# Changing a small helical binder for a bacterial pleckstrin homology domain, one mutant at a time

Target sequence, a pleckstrin homology domain-containing protein from Solirubrobacterales: MSDIEVTGGDVVVRFNGRQAVMALARQVSVPLTSVRSVDVVADGWDLDLGLRVGGTGIPHRLAFGRFRPRGGGRTFAALYAGSPALVIDTEGGDWDRLAITLDDPDAAAAKIRRAAGLA
Starting binder sequence, a 79-residue minibinder: DELRERMERYYELVARLPEEEAEELYRRAQAFVAEGRRRGMSAEEIYREAERRFDGLFAFFVFAVLVEYALEEAEERAQ

Backbone model:
């Protein structure tokens, strides 16, 4: 699973070697001040990712990398199908959305909301 | 095409690798790319050396690391 932290004023997702190759990135981050909402979805595979523009997608199994949803915007995804995912929506940065499968997405969401001053 | 299909097969293989093996390959590829860059080699030169000296799976990890560098650099310039 991916590792997510709040450090140095950023929300940072770090990838292990397999994930980094699939995502074509060692990590992805957004400024904490750019975070507008943090949600947990029951199955990250239900998200509308749209066009994959860089990374790996295996239908019904996983999606890692850079995506362009049909509704617009830039999404970085690191998703395993059939598992809950953390969804972070942002404004003003390189990404409009991060979508990450985690072991305990509720705990991560609570931590990020507190750090970002979201109630 | 044949190149796209080959890359898809490698991505599927990577998705199924034991985690420890993938970590080892990734670490080795990072070191290989870092060394080539210190020597002033282009991305193409680094990849061709990996392909010549090693098996296709390692060369694929080197390719992925090179793409990581390129994408990160392009994103930094866009800021």
């Amino acid at each position: 699973m991916s590792d997510i932290e709040v450090t140095g004023g950023d929300v940072v997702v770090r990838f292990n070697g397999r994930q980094a190759v699939m995502a074509l990135a060692r990590q992805v981050s957004v400024p904490l001040t750019s975070v507008r909402s943090v949600d947990v979805v029951a199955d990250g595979w239900d998200l509308d990712l749209g066009l994959r523009v860089g990374g790996t997608g295996i239908p019904h199994r996983l999606a890692f990398g850079r995506f362009r949803p049909r509704g617009g915007g830039r999404t970085f995804a690191a998703l395993y199908a059939g598992s809950p995912a953390l969804v972070i929506d942002t404004e003003g940065g390189d990404w409009d959305r991060l979508a990450i499968t985690l072991d305990d997405p509720d705990a991560a969401a609570a931590k990020i909301r507190r750090a970002a001053g979201l109630a | 095409d044949e190149l796209r299909e080959r890359m898809e097969r490698y991505y599927e293989l990577v998705a199924r690798l034991p985690e420890e093996e993938a970590e080892e390959l990734y670490r080795r590829a990072q070191a290989f790319v870092a060394e080539g860059r210190r020597r002033g080699m282009s991305a193409e030169e680094i990849y061709r050396e990996a392909e010549r000296r090693f098996d296709g799976l390692f060369a694929f990890f080197v390719f992925a690391v090179l793409v990581e560098y390129a994408l990160e650099e392009a994103e930094e310039r866009a800021q």

The structures and the binding outcomes in this document are all computed; none has been measured.

The site on the target combines a nonpolar patch (Ala20, Val21, Leu24) with several arginines (Arg18, Arg26, Arg52, Arg61, Arg66), the polar Asn16 and the acidic Asp94. The binder covers it with three helices. From helix 1, Tyr11 packs on target Thr56 and Val14 on target Arg18 and Val21, while Arg16 sits near target Arg61, a like charge. At the end of that helix, the backbone of Leu17 hydrogen-bonds to target Arg18. From helix 2, Glu19 hydrogen-bonds to target Asn16, Glu23 to the backbone of target Gly17, and Tyr26 packs on target Gly17, Ala20, Val21 and Arg26. From helix 4, Phe61, Ala64, Val67, Glu68 and Leu71 line the nonpolar patch, Glu75 forms a salt bridge with target Arg66, and Gln79, just beyond, hydrogen-bonds to target Asp94.

Each mutant below is built from the reference, meaning the best design so far, and is compared with it. The starting binder is the first reference.

Mutant 1. The changes are p.Glu19Ala/p.Ala22Arg/p.Glu23Gln/p.Phe60Trp. In the reference, Glu19 hydrogen-bonds to target Asn16, Ala22 packs on target Arg18, Glu23 hydrogen-bonds to the backbone of target Gly17, and Phe60 makes slight contact with target Val21. The mutant is predicted to bind far worse, so the reference stays. The modelling finds no reliable placement for it, so no new contacts can be read. One likely contributor is p.Ala22Arg, which sets a positive charge beside target Arg18, but the four changes cannot be separated.

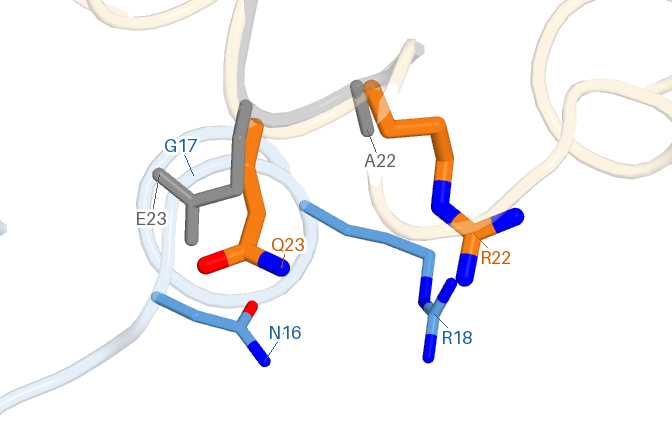
Close-up of p.Glu23Gln and p.Ala22Arg near target Asn16, Gly17 and Arg18, with the mutant laid onto the earlier design's pose; old side chains are gray, new ones orange and the target's residues blue. Throughout, dashed lines are the polar contacts of just the one model drawn; a bond that most other predictions lack is treated as absent in the text.

Mutant 2. The single change is p.Gln30Arg, on helix 2. Gln30 only grazes target Arg26. With arginine there, the mutant is predicted to bind better, and it becomes the reference. Arg30 now packs on target Arg26 even though the two charges are alike. The longer side chain probably offers more contact surface, enough to outweigh the repulsion.

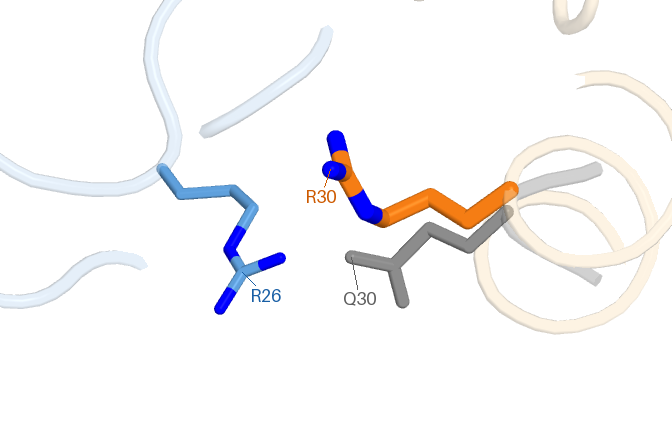
Close-up of p.Gln30Arg beside target Arg26.

Mutant 3. The single change is p.Glu75Leu, near the end of helix 4, where Glu75 forms a salt bridge with target Arg66. The modelled interaction gets weaker, and the reference is kept. Leu75 packs on target Asp94 instead. Leucine carries no charge, so it cannot replace the salt bridge, and a nonpolar side chain is a poor partner for an aspartate. Since nothing else differs, the loss belongs to this change.

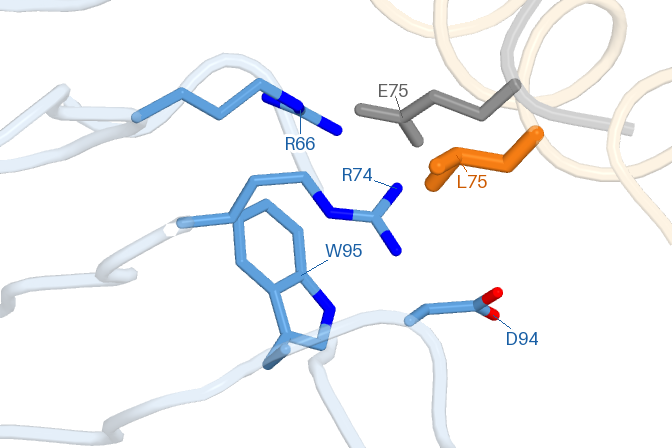
Close-up of p.Glu75Leu with target Arg66, Arg74, Asp94 and Trp95.

Mutant 4. The changes are p.Phe61Trp/p.Glu68Tyr, both on helix 4. Phe61 packs on target Val21; Glu68 packs on target Leu24 and Ala25 and hydrogen-bonds to the backbone of target Arg26. By the score the mutant is far inferior, and the reference remains. The prediction no longer settles on a binding pose, so what the new side chains would touch is unknown. Tyrosine lacks the negative charge that glutamate holds near target Arg26, which may matter, though the larger ring at position 61 could be equally to blame.

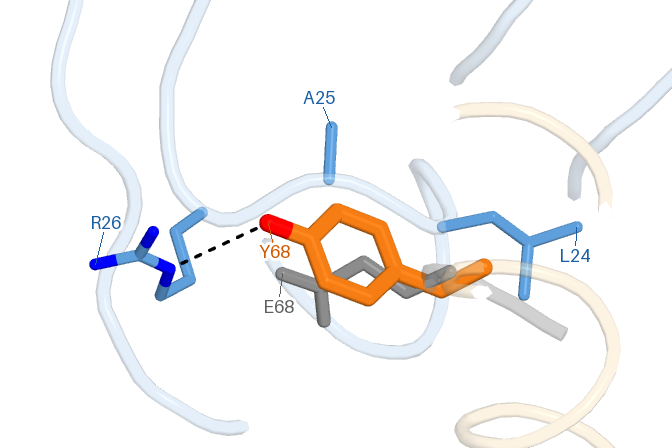
Close-up of p.Glu68Tyr near target Leu24, Ala25 and Arg26.

Mutant 5. The changes are p.Glu12Ile/p.Ala22Asp/p.Arg30Glu/p.Leu71Gln. Glu12 lightly touches target Ile58, Ala22 packs on target Arg18, Arg30 packs on target Arg26, and Leu71 packs on target Leu24 and Arg66. The mutant is predicted to bind far worse and is not carried forward. Again no trustworthy pose emerges. Glutamine is more polar than leucine and so suits target Leu24 less well, a plausible part of the loss. The two new acids face arginines, yet that apparent charge match does not rescue the mutant.

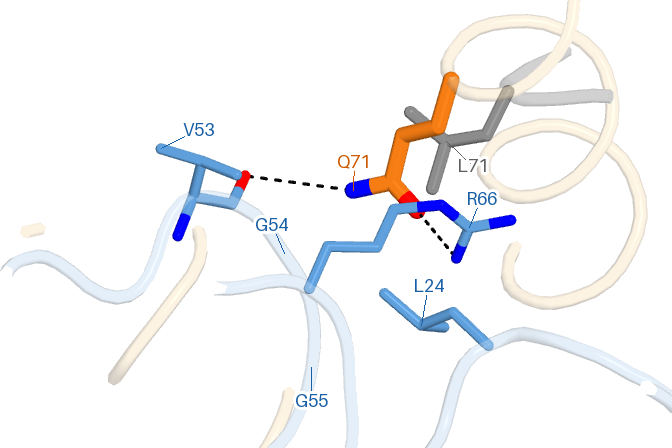
Close-up of p.Leu71Gln near target Leu24, Val53, Gly54, Gly55 and Arg66.

Mutant 6. The changes are p.Glu12Asp/p.Glu19Phe/p.Tyr26Phe/p.Phe61Trp. Glu12 has its light contact with target Ile58, Glu19 hydrogen-bonds to target Asn16, Tyr26 packs on target Gly17, Ala20, Val21 and Arg26, and Phe61 packs on target Val21. The modelled interaction gets far weaker, leaving the reference in place. The binder now sits differently on the target: Asp12 pairs with target Arg74, Phe19 packs on target Leu51, Arg68, Pro69 and Arg70, Phe26 on target Leu51, and Trp61 on target Val53. Phenylalanine cannot replace the hydrogen bond of Glu19, which may help to unseat the original pose, but no single change can be held responsible.

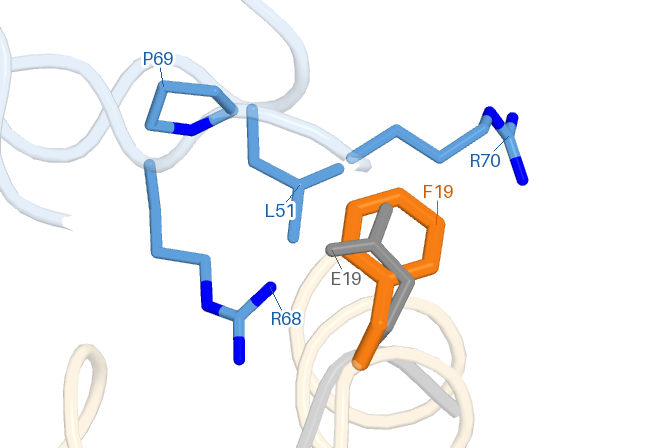
Close-up of p.Glu19Phe near target Leu51, Arg68, Pro69 and Arg70, with the old binder laid onto the new pose.

Mutant 7. The changes are p.Glu12Leu/p.Ala15Lys/p.Phe60Trp/p.Glu68Phe. Glu12 and Phe60 make only slight contacts, with target Ile58 and Val21 respectively; Ala15 lies lightly against target Arg18, Met22, Ile58 and Leu62; Glu68 packs on target Leu24 and Ala25 and hydrogen-bonds to the backbone of target Arg26. The mutant is far inferior by the score, and the reference does not change. No dependable pose is found. Lysine is long and charged where a small alanine sat among mostly nonpolar residues, a likely but unisolated problem.

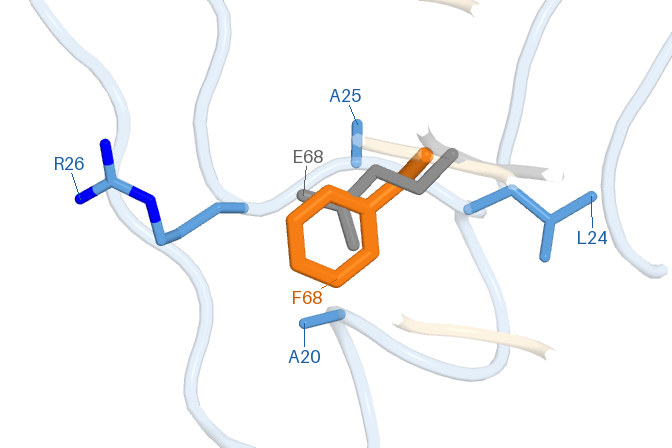
Close-up of p.Glu68Phe near target Ala20, Leu24, Ala25 and Arg26.

Mutant 8. The changes are p.Val14Arg/p.Leu17Arg/p.Glu68Val/p.Leu71Ala. Val14 packs on target Arg18 and Val21, the backbone of Leu17 hydrogen-bonds to target Arg18, Glu68 has the same contacts as before, and Leu71 packs on target Leu24 and Arg66. The mutant is predicted to bind far worse, and the reference holds. Its position on the target cannot be modelled with confidence. Two added arginines near target Arg18 probably bring repulsion, while the helix 4 changes may do harm of their own.

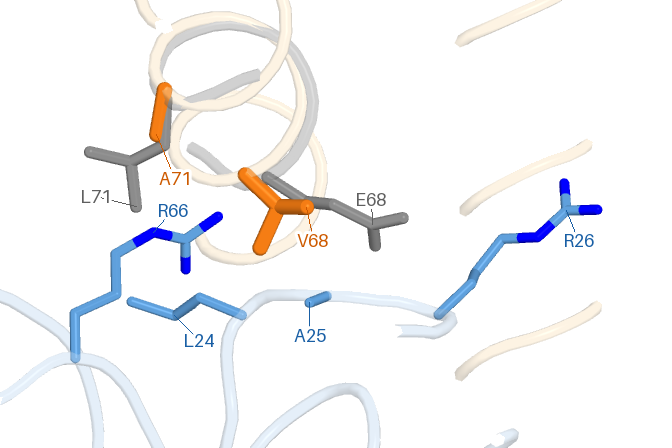
Close-up of p.Glu68Val and p.Leu71Ala near target Leu24, Ala25, Arg26 and Arg66, with the mutant laid onto the earlier design's pose.

Mutant 9. The changes are p.Tyr11Phe/p.Arg16Glu, both on helix 1. Tyr11 packs on target Val21 and Thr56, and Arg16 sits near the like charge of target Arg61. The modelled interaction gets stronger, and this mutant becomes the reference. Phe11 keeps both contacts and adds target Leu24, while Glu16 forms a salt bridge with target Arg61. Turning a like-charge pair into an opposite-charge pair is a likely reason, though the share of each change is unknown.

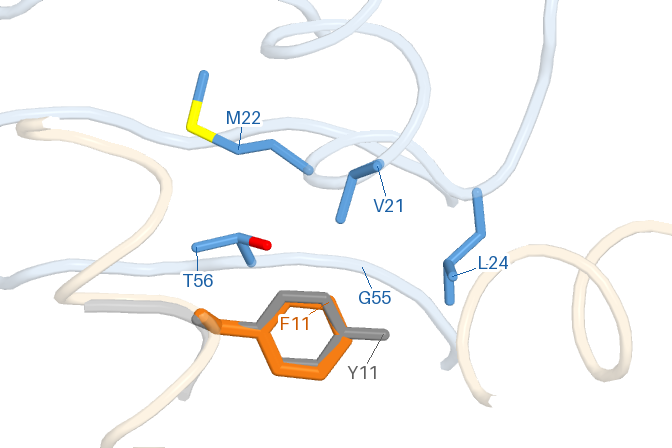
Close-up of p.Tyr11Phe near target Val21, Met22, Leu24, Gly55 and Thr56.

Mutant 10. The changes are p.Met7Leu/p.Glu21Lys/p.Glu24Arg/p.Glu75Arg. Met7, Glu21 and Glu24 have no steady contact with the target; Glu75 forms its salt bridge with target Arg66. By the score the mutant is superior, and it takes over as the reference. Arg75 packs on target Asp94 and forms a salt bridge with it, the other three new residues still touch nothing steadily, and Phe11 no longer packs on target Val21. The new charge pair may help, but the contacts cannot show what the other changes contribute.

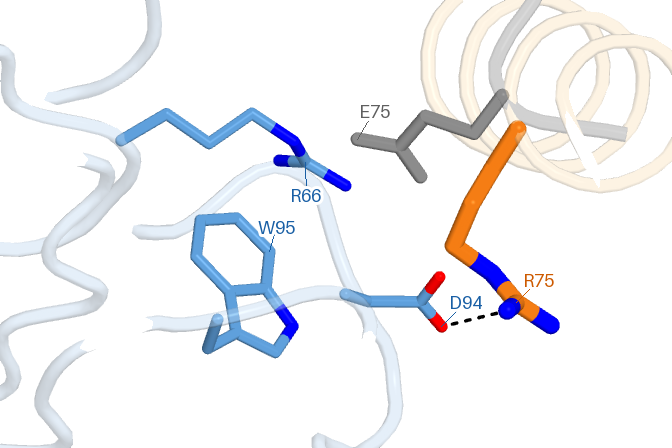
Close-up of p.Glu75Arg with target Arg66, Asp94 and Trp95.

Mutant 11. The changes are p.Glu16Ser/p.Arg75Glu, the second restoring the original residue. Glu16 forms a salt bridge with target Arg61, and Arg75 packs on and pairs with target Asp94. The mutant is predicted to bind worse, so the reference is retained. Ser16 hardly reaches target Arg61, Glu75 pairs with target Arg66 again, and Phe11 regains target Val21. Serine is short and uncharged, so the lost pairing with Arg61 is a plausible cause, but the change at position 75 may share in it.

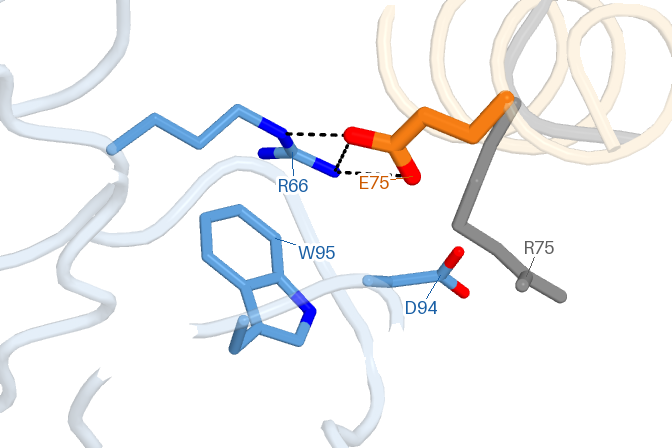
Close-up of p.Arg75Glu with target Arg66, Asp94 and Trp95.

Mutant 12. The changes are p.Phe60Ala/p.Val67Leu, on helix 4. In this reference Phe60 packs on target Val21, and Val67 packs on target Leu24. The modelled interaction gets far weaker; the reference stands. Ala60 has no steady contact, whereas Leu67 still packs on target Leu24. Phe11 gains target Val21, but Glu8 loses its salt bridge with target Arg52, Glu19 its packing on target Asn16, and Leu71 its packing on target Arg66. Alanine is probably too small to fill the place of phenylalanine, although the pair was not split.

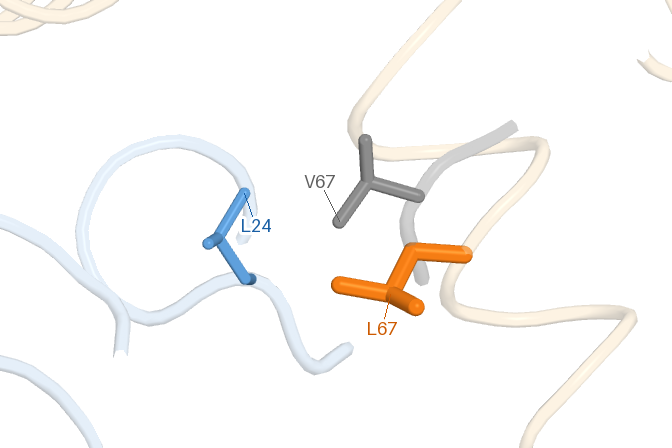
Close-up of p.Val67Leu beside target Leu24.

Mutant 13. The changes are p.Pro18Arg/p.Glu68Lys. Pro18 brushes target Arg18; Glu68 packs on target Leu24, Ala25 and Arg26 and hydrogen-bonds to the backbone of Arg26. The mutant is far inferior by the score and is set aside. No pose can be relied on. Both changes place a positive charge near a target arginine, so repulsion is a reasonable guess for either or both.

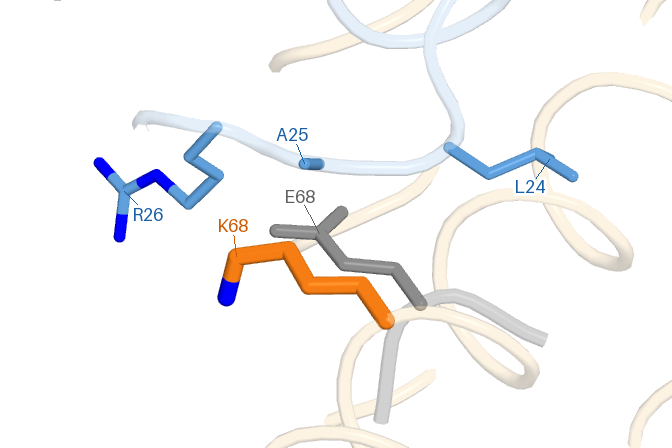
Close-up of p.Glu68Lys near target Leu24, Ala25 and Arg26, with the mutant laid onto the earlier design's pose.

Mutant 14. The changes are p.Glu8Trp/p.Glu68Trp. Glu8 forms a salt bridge with target Arg52, and Glu68 has the packing and hydrogen bond just described. The mutant is predicted to bind far worse, and the reference persists. Trp8 packs on target Arg52 and Trp68 on target Ala25 and Arg26, while Phe11 gains target Gly55. Lost are the packing of Glu19 on target Asn16, Tyr26 on target Val21 and Leu71 on target Arg66. Tryptophan supplies surface but not the negative charge of glutamate, which likely counts beside arginines.

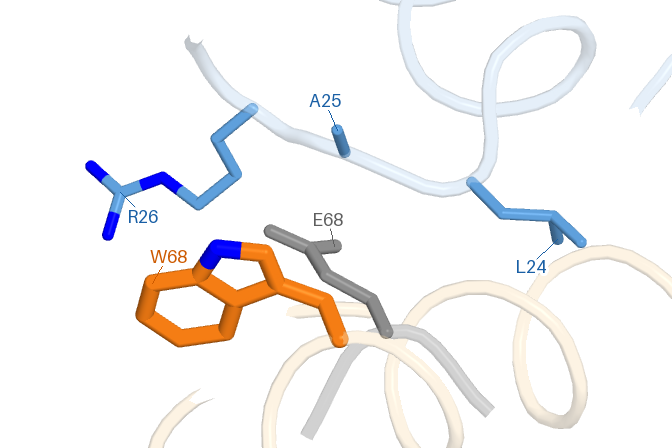
Close-up of p.Glu68Trp near target Leu24, Ala25 and Arg26.

Mutant 15. The changes are p.Val14Ile/p.Gln79His. Val14 packs on target Arg18 and Val21, and Gln79 hydrogen-bonds to target Asp94. The modelled interaction gets far weaker, with no change of reference. Ile14 keeps target Val21 but not Arg18, His79 has no steady contact, and Glu19 no longer packs on target Asn16. The lost hydrogen bond may contribute, yet these modest differences do not fully explain so large a drop.

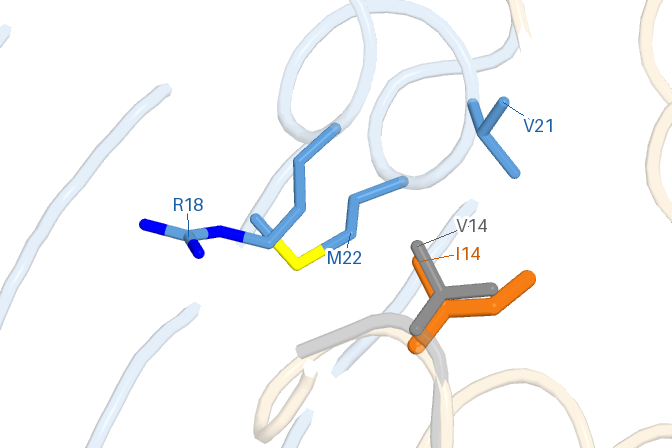
Close-up of p.Val14Ile near target Arg18, Val21 and Met22.

Mutant 16. The single change is p.Phe11Leu. Phe11 packs on target Leu24 and Thr56. By the score the mutant is far inferior, and the reference is unchanged. Leu11 packs on target Val21 and Thr56 but loses Leu24. Elsewhere, Glu19 loses its packing on target Asn16, Glu68 its hydrogen bond to the backbone of target Arg26, and Leu71 its packing on target Arg66. Leucine is nonpolar too, so the missing aromatic ring is the likely reason, and here the effect is isolated.

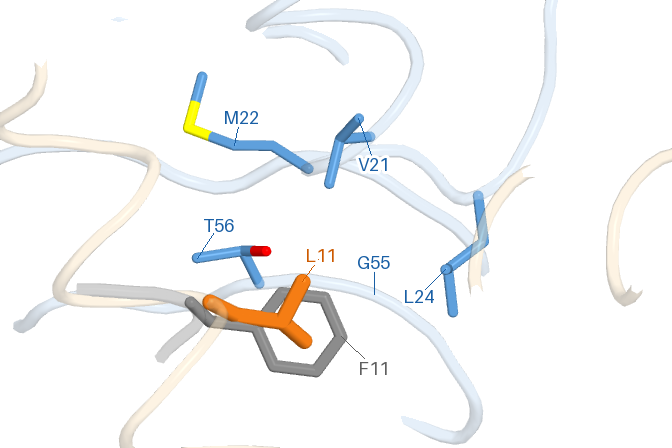
Close-up of p.Phe11Leu near target Val21, Met22, Leu24, Gly55 and Thr56.

Mutant 17. The changes are p.Phe11Leu/p.Gln79Tyr. Phe11 again starts on target Leu24 and Thr56, and Gln79 hydrogen-bonds to target Asp94. The mutant is predicted to bind far worse and does not replace the reference. Leu11 packs on target Val21 and Thr56, Tyr79 finds no steady contact, and Glu19 loses its packing on target Asn16. Since p.Phe11Leu alone already costs as much in kind, the effect of p.Gln79Tyr stays unclear.

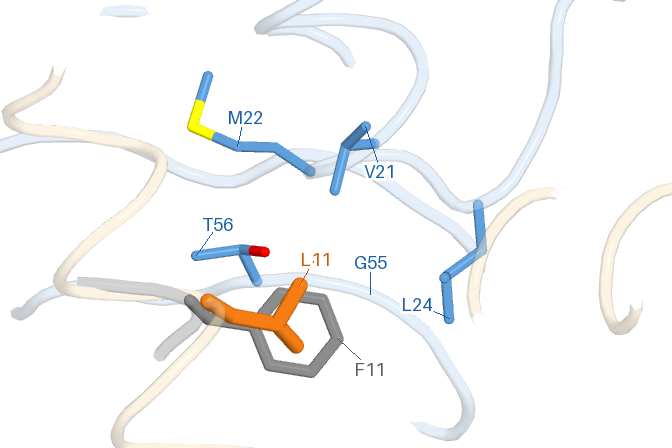
Close-up of p.Phe11Leu, from the mutant that also carries p.Gln79Tyr, near target Val21, Met22, Leu24, Gly55 and Thr56.

Mutant 18. The changes are p.Glu8Tyr/p.Glu23Arg. Glu8 forms a salt bridge with target Arg52, and Glu23 hydrogen-bonds to the backbone of target Gly17. The modelled interaction gets far weaker, and the reference survives. Tyr8 and Arg23 keep only faint contact with those same target residues, and the packing of Glu19 on target Asn16 goes too. The loss of a negative charge facing target Arg52 is a likely factor, not separable from the loss at position 23.

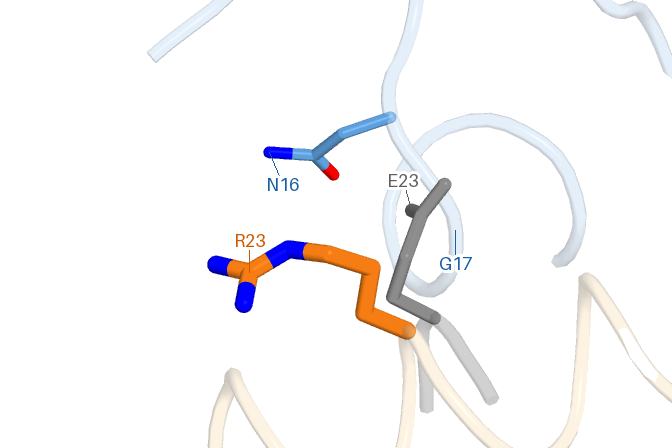
Close-up of p.Glu23Arg near target Asn16 and Gly17.

Mutant 19. The changes are p.Glu19Lys/p.Leu71Ala. Glu19 hydrogen-bonds to and packs on target Asn16; Leu71 packs on target Leu24 and Arg66. The mutant is far inferior by the score, and the reference is not replaced. The model offers no secure pose. Alanine has much less nonpolar surface than leucine to set against target Leu24, which may explain part of the result; the lysine may explain the rest.

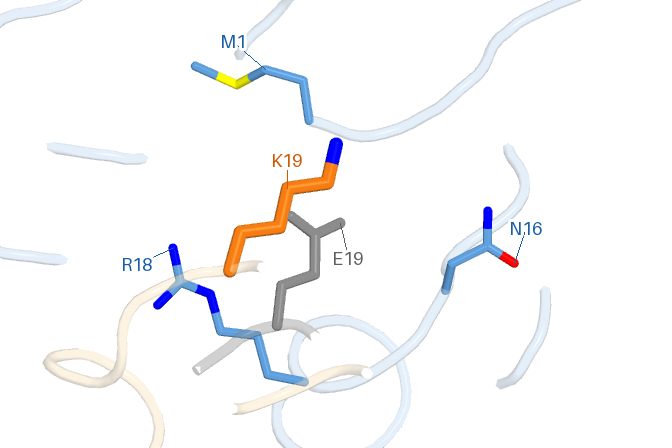
Close-up of p.Glu19Lys near target Met1, Asn16 and Arg18.

The best design overall is mutant 10, which carries p.Met7Leu/p.Tyr11Phe/p.Arg16Glu/p.Glu21Lys/p.Glu24Arg/p.Gln30Arg/p.Glu75Arg relative to the start. It is predicted to bind far better than the starting binder.

Final binder sequence: DELRERLERYFELVAELPEEKAERLYRRARAFVAEGRRRGMSAEEIYREAERRFDGLFAFFVFAVLVEYALEEARERAQ

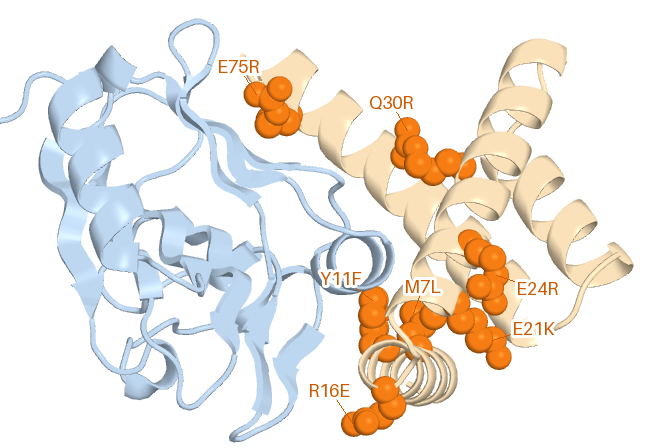
The whole final complex, with the target in pale blue, the binder in pale orange and the side chains that differ from the start as orange spheres.

What does this target want from a binder? Against its nonpolar patch, the predictions favor a well-fitted nonpolar surface: Phe11, Val14, Tyr26, Phe60, Phe61, Ala64, Val67 and Leu71. The clearest evidence is at position 11, where leucine alone costs a great deal; an aromatic side chain is favored there. At position 71, alanine and glutamine appear only in mutants that fare far worse, as do tryptophan at 60 and 61, and arginine or isoleucine at 14. Those mutants all carry other changes, so keeping the present residues is the cautious choice, not a proven rule.

Facing the target's arginines, the predictions favor acids at positions 8 and 16, opposite Arg52 and Arg61. Glu68 also looks valuable: tyrosine, phenylalanine, valine, lysine and tryptophan all accompany large losses, though never alone. Glu19 and Glu23, which hydrogen-bond to Asn16 and to the backbone of Gly17, are likewise best kept. Position 30 warns against reading charge too simply, since arginine beside target Arg26 is the one favorable change tested by itself.

At position 75, a charged residue is favored over leucine. Glutamate can pair with target Arg66 and arginine with target Asp94; arginine belongs to the best design, but its advantage was never isolated. Gln79 is worth keeping for its hydrogen bond to Asp94, with the same caution.

The things to avoid, as far as the predictions go, are extra positive charge near target Arg18, large side chains in place of the small Ala15 and Ala22, and trading an acid that faces an arginine for an uncharged residue, even a large aromatic one.